Designing a minibinder against a Vibrionaceae ASCH domain

The target is an ASCH domain-containing protein from Vibrionaceae, possibly just one domain of it. Its binding site combines strands and loops with a little helix, and mixes hydrophobic and charged side chains.

Target sequence: MDIQTAQKQFPIGQKVKYFPLLNVAEYFHVGEVRSEPWEVCGEVVVAITGKAGGLSVEHLEVFEEVDGKDNHS

The 90-residue starting binder: GPEKETFELKNPEFDEIIVEKQNGLYAIKFEKDGKTIAFDIDEDGEVGILKSYDIPEEKLEDVADEIIDVLENGENVDEELAKLLLKVLN

Structure prediction before any mutation:
């Protein structure tokens, strides 16, 4: 995913599920995108509330607010 | 903008190793056997995961200080960094 696509899918304020490990789907946090996307070592990353630094957009899923508060901290 | 230094390192055990230095942080990405892992290390040795399939932060923290020493002071960085990254995988 390039930066332009990441900006469209994960704008600042977007509520997201964040999966710390890509092979572990049952463990996630809920947060919000707090930065524009940027590149680190060729990986497109964004910053999320509750985490220092960036995280690859591959770790994110848009959180749809139908039911609200799914949080597995 | 902020100054960024990027190095690509060669080792036959890896498909890719990239190191970036910016604002006192090192970020490392390596690719082996079709999987990519990327993380950063601050000046205090704290690790932040940028991308990982199954390698937790704790395994990377075990070698973080040695990685910084190799990147700052090493003479054979390609070989020495690759050895440390292989420890994380094993």

All structures and outcomes here are computed, and none has been confirmed by experiment. Each trial alters the incumbent, the best design so far, and is compared with it.

Trial 1 makes the changes K29F and L50Q. Binder Lys29 hydrogen-bonds to the backbone of target Cys41 and forms a salt bridge with target Glu43. Binder Leu50, on another strand, rests against target Val40 and Gly54. The pair is a large predicted loss for binding. No reliable pose emerges, and either the lost charge or a polar group in a greasy spot could be responsible.

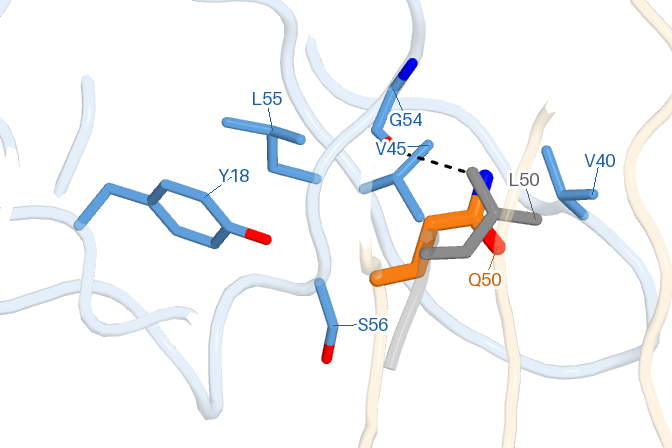
L50Q near target Val40, Gly54 and Ser56, with the old side chain gray, the new one orange and target residues blue. Dashes in these pictures mark polar contacts in a single prediction; some don't hold up in repeat predictions, and the text doesn't count them.

Trial 2 tries A27I and S52N. Binder Ala27 grazes target Val40 and Cys41, while the backbone of Ser52, in a binder loop, bonds to target Leu22 and His59. Against the incumbent, the prediction is worse. Ile27 now presses on the residues alanine grazed and Asn52 adds target Leu21, but contacts with target Glu39, Val40 and Gly54 are lost elsewhere. The extra bulk may displace its neighbors.

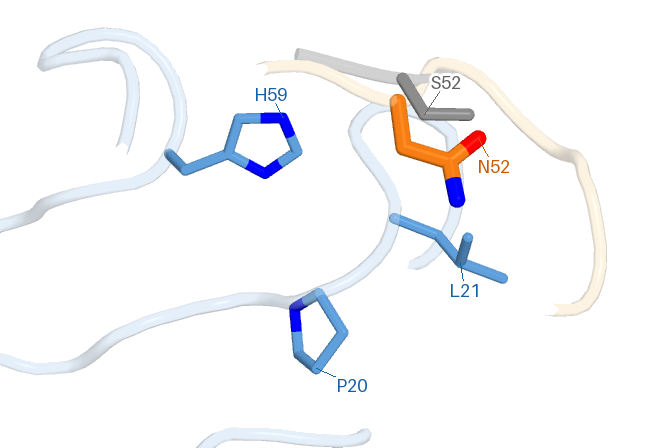
S52N beside target Pro20, Leu21 and His59.

Trial 3 introduces I49L and Y53S. The backbone of binder Ile49 bonds to target Lys51, and binder Tyr53 lies against target Leu22 and Asn23, bonding to both backbone to backbone. These changes strengthen predicted binding, and both join the incumbent. Leu49 only brushes target Tyr18, Gly54 and Leu55, Ser53 keeps the backbone bonds, and binder Lys29 loses its hydrogen bond to target Cys41. The contacts don't explain the gain, though the aromatic ring appears dispensable.

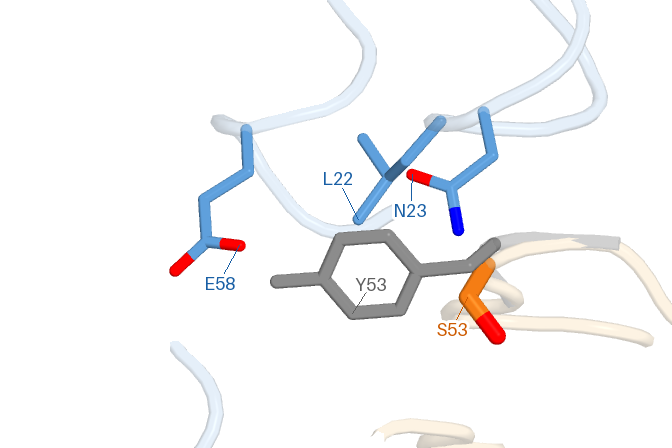
Y53S with target Leu22, Asn23 and Glu58.

Trial 4 combines K4M and L50F. Binder Lys4 hydrogen-bonds to the backbone of target Glu39, and binder Leu50 pairs its backbone with target Ser56 while touching Val40 and Gly54. With these changes, the modelled complex weakens greatly. Met4 makes no lasting contact, while Phe50 keeps leucine's partners and adds target Val45. The missing hydrogen bond or a crowded ring could outweigh that addition.

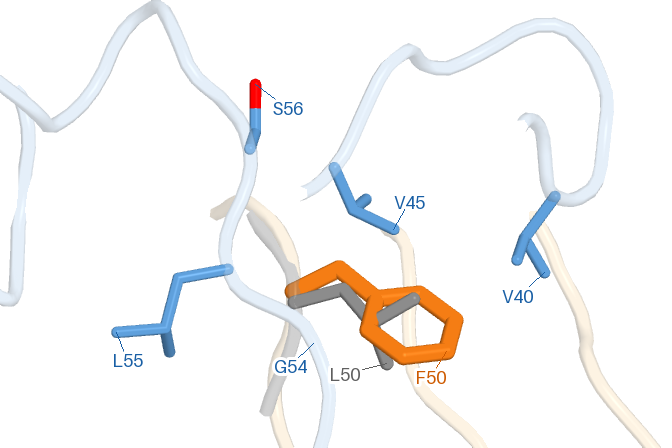
L50F among target Val40, Val45, Gly54 and Ser56.

Trial 5 tests K51A and P56R. Binder Lys51 forms salt bridges with target Glu43 and Glu58 and lies along Leu22, Ser56 and His59. Binder Pro56 skims target Leu21. The result is a heavy loss in predicted binding. Ala51 retains only target His59, and Arg56 settles against Leu21. Leaving the glutamates without that positive partner is the likelier cause.

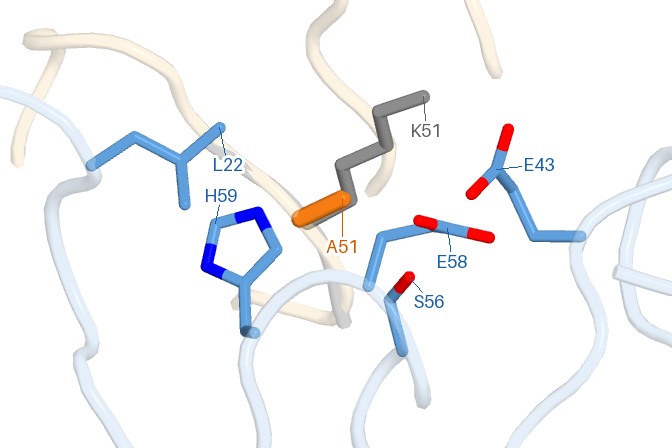
K51A with target Glu43, Glu58 and His59.

Trial 6 pairs A27N with K29R, on the binder strand where Ala27 sits near target Val40 and Cys41 and Lys29 meets target Glu43. The computed result is far worse than the incumbent, and no dependable pose is found. Arginine keeps the charge, so charge alone seems insufficient. Its larger head may fit badly, or asparagine may be too polar for its surroundings.

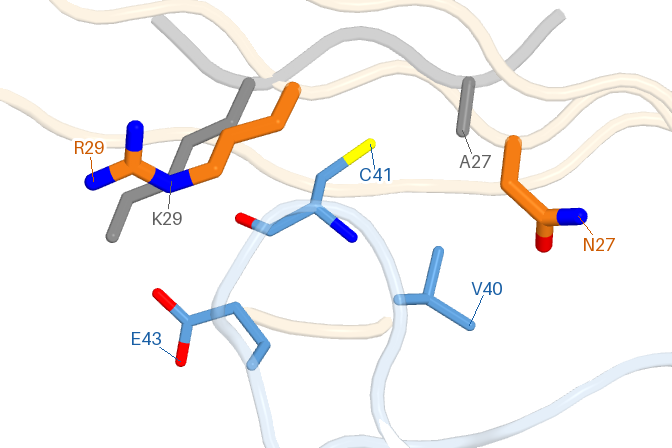
K29R and A27N near target Val40, Cys41 and Glu43.

Trial 7 makes L50E and P56I, replacing the binder leucine against target Val40 and Gly54 and the proline at the edge of target Leu21. These changes sharply weaken predicted binding. The binder adopts a different pose, with Glu50 against target Tyr27 and Ile56 holding nothing consistently. A carboxylate is probably costly to bury in the original hydrophobic patch.

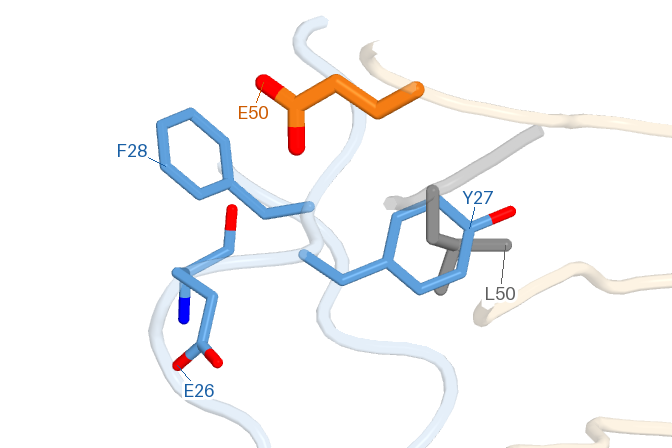
L50E near target Glu26, Tyr27 and Phe28, with the old binder laid onto the new pose.

Trial 8 tries S52Q and S53V. These binder serines use their backbones to hold target Leu22, Asn23 and His59. Owing to the pair, the complex is predicted to be much weaker, and its arrangement is uncertain. Backbone bonds need the right loop shape, which glutamine or branched valine may disturb. Size alone is an unlikely explanation at 53, where tyrosine made the same bonds.

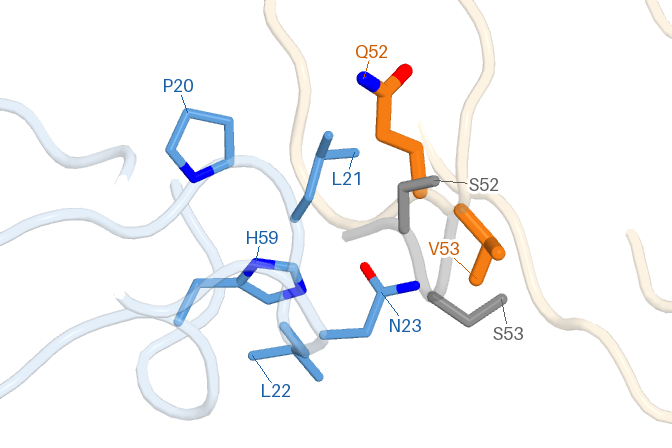
S52Q and S53V beside target Leu22, Asn23 and His59.

Trial 9 introduces E20L and K51E. Binder Glu20, on a strand, touches target Val40 and hydrogen-bonds to the backbone of Cys41, while binder Lys51 bridges target Glu43 and Glu58. This is a major predicted loss for binding, with no trustworthy pose. Leucine cannot make that side-chain hydrogen bond, and Glu51 would be expected to repel the target glutamates.

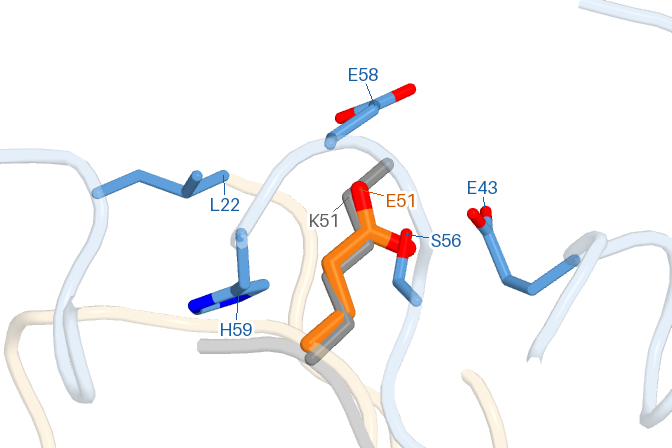
K51E near target Glu43 and Glu58, with the variant laid onto the earlier design's pose.

Trial 10 combines K51I and S53V. Binder Lys51 serves the target's acidic pair, and binder Ser53 bonds to the backbone of target Leu22 and Asn23. The prediction falls far below the incumbent, and the binder cannot be placed with confidence. Isoleucine offers hydrocarbon but no charge, which fits a need for the salt bridges, although valine also featured in trial 8 and may share the blame.

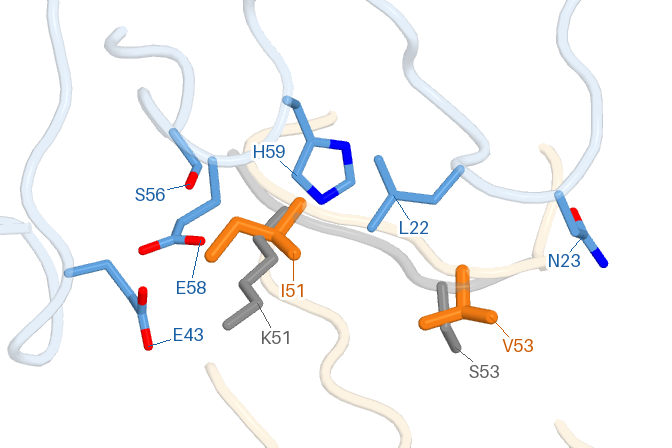
K51I and S53V with target Leu22, Asn23, Glu43 and Glu58.

Trial 11 tests I18V and L50I. Binder Ile18, on a strand, leans on target Cys41, and binder Leu50 on target Val40 and Gly54. The changes strengthen predicted binding, and both enter the incumbent. Val18 keeps Cys41, and Ile50 keeps Val40 and the backbone bond to target Ser56 but releases Gly54. Binder Lys29 regains its hydrogen bond to Cys41, while binder Lys51 stops leaning on Ser56. Valine and isoleucine both favor strands, so either may help the sheet sit better.

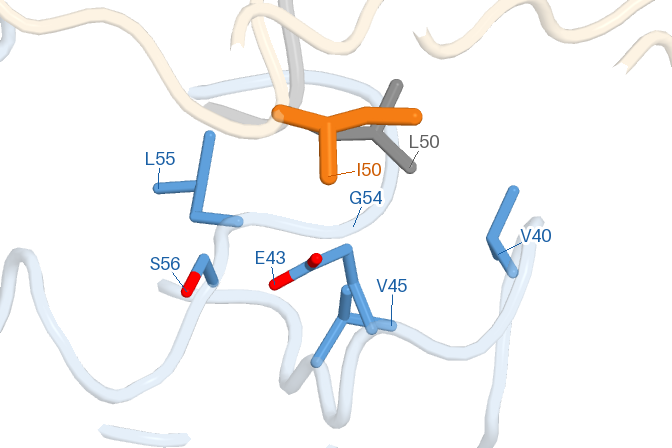
L50I among target Val40, Val45, Gly54 and Ser56.

Trial 12 pairs F14L with I50L. Binder Phe14, in a loop, has no persistent target contact, and binder Ile50 holds target Val40 and Ser56. With this pair, the modelled complex weakens severely. Leu14 remains clear of the target, and Leu50 recovers target Gly54. Since leucine served in earlier incumbents, the drop may involve Phe14's role in the binder's fold, but the contacts cannot tell us.

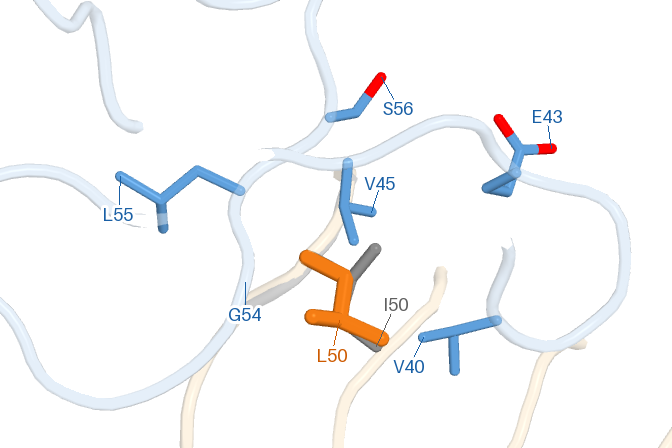
I50L with target Val40, Gly54 and Ser56.

Trial 13 makes E13D and F39I, at binder loop and strand positions that do not regularly touch the target. They are a large predicted loss for binding. Neither replacement engages the target either, so any explanation is indirect. Removing the phenylalanine might loosen the core that supports the binding face.

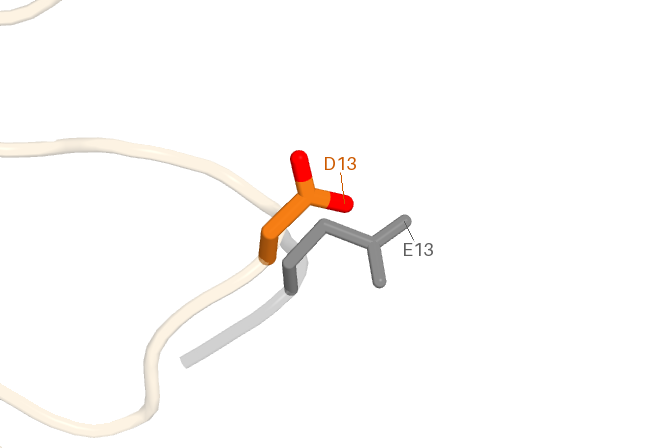
E13D, with no target residue close enough to be drawn.

Trial 14 tries K29S and E57Q. Binder Lys29 holds target Cys41 and Glu43, while Glu57, in a binder helix, just reaches target Lys51. Relative to the incumbent, the prediction is far worse and gives no credible pose. Serine is uncharged and probably too short to replace lysine, though neutralizing Glu57 could also contribute.

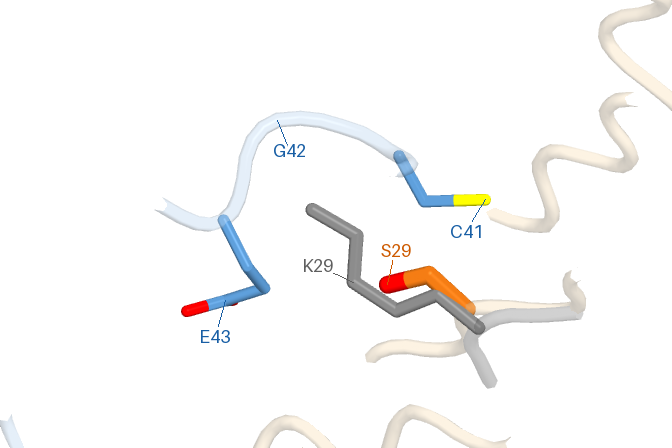
K29S beside target Cys41, Gly42 and Glu43.

Trial 15 introduces E20T and L49I. Binder Glu20 grips target Val40 and Cys41, and binder Leu49 lightly touches target Tyr18, Pro20, Leu21, Gly54 and Leu55. These changes greatly weaken predicted binding and leave the pose unresolved. The starting design docked with Ile49, so suspicion leans toward threonine, which may not reach the Cys41 backbone.

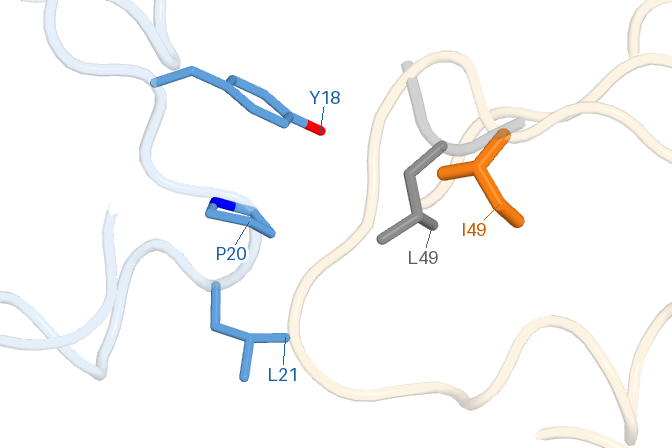
L49I near target Tyr18, Pro20 and Leu21.

Trial 16 combines L49T and L86K. Binder Leu49 borders the hydrophobic patch around target Tyr18, and binder Leu86 sits in a helix without stable target contact. Owing to these changes, the predicted complex is far weaker, with no convincing placement. Threonine may cover the patch poorly, or lysine may disrupt the binder's own packing.

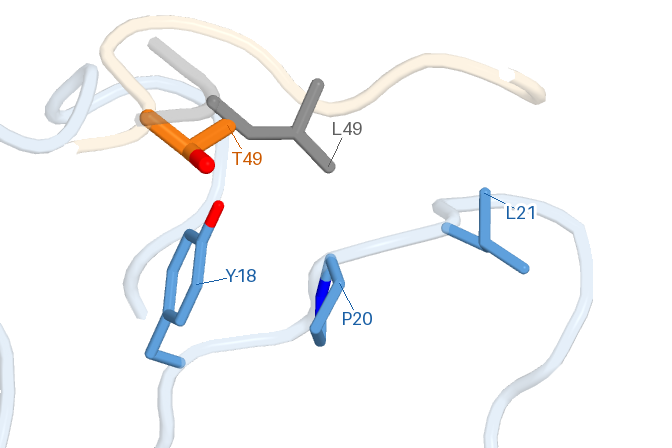
L49T facing target Tyr18, Pro20 and Leu21.

Trial 17 tests A27R and I50V. Binder Ala27 sits just off target Val40 and Cys41, and binder Ile50 rests on that same valine. The pair is a steep predicted loss for binding, and no secure pose results. Arginine may be too large for the gap, in keeping with the other replacements at 27, while valine may leave position 50 underfilled.

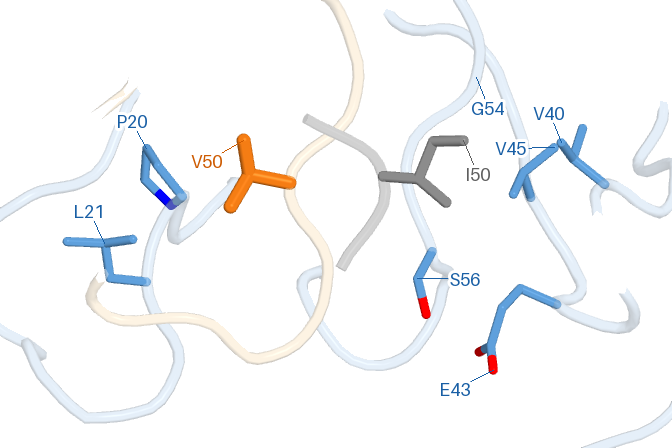
I50V near target Val40, Val45 and Ser56, with the variant laid onto the earlier design's pose.

The best design overall comes from trial 11 and carries I18V, I49L, L50I and Y53S. Its predicted binding is far better than the starting design's, and its modelled interface is confident.

Final sequence: GPEKETFELKNPEFDEIVVEKQNGLYAIKFEKDGKTIAFDIDEDGEVGLIKSSDIPEEKLEDVADEIIDVLENGENVDEELAKLLLKVLN

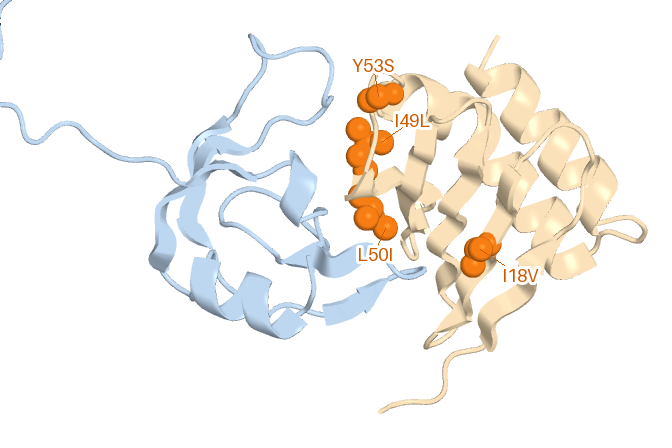
The whole final complex, with the target pale blue, the binder pale orange and side chains that differ from the start as orange spheres.

Because changes came in pairs, preferences at single positions remain inferences. The predictions favor lysines at binder positions 29 and 51, facing target Glu43 and, for 51, Glu58 too. They favor binder Glu20 and Lys4 for hydrogen bonds to the backbone of target Cys41 and Glu39. Medium-sized aliphatic residues suit the hydrophobic surface: binder Val18 on target Cys41, Leu49 near target Tyr18, and Ile50 on target Val40 with its backbone paired to Ser56. Serines at binder 52 and 53 suit the backbone bonds to target Leu22, Asn23 and His59.

The predictions argue against replacing those lysines or Glu20, enlarging binder Ala27 or Ser52, and putting polar or aromatic side chains at binder 50. They also suggest leaving binder Phe14, Phe39 and Leu86 alone, since these may support the fold that presents the interface.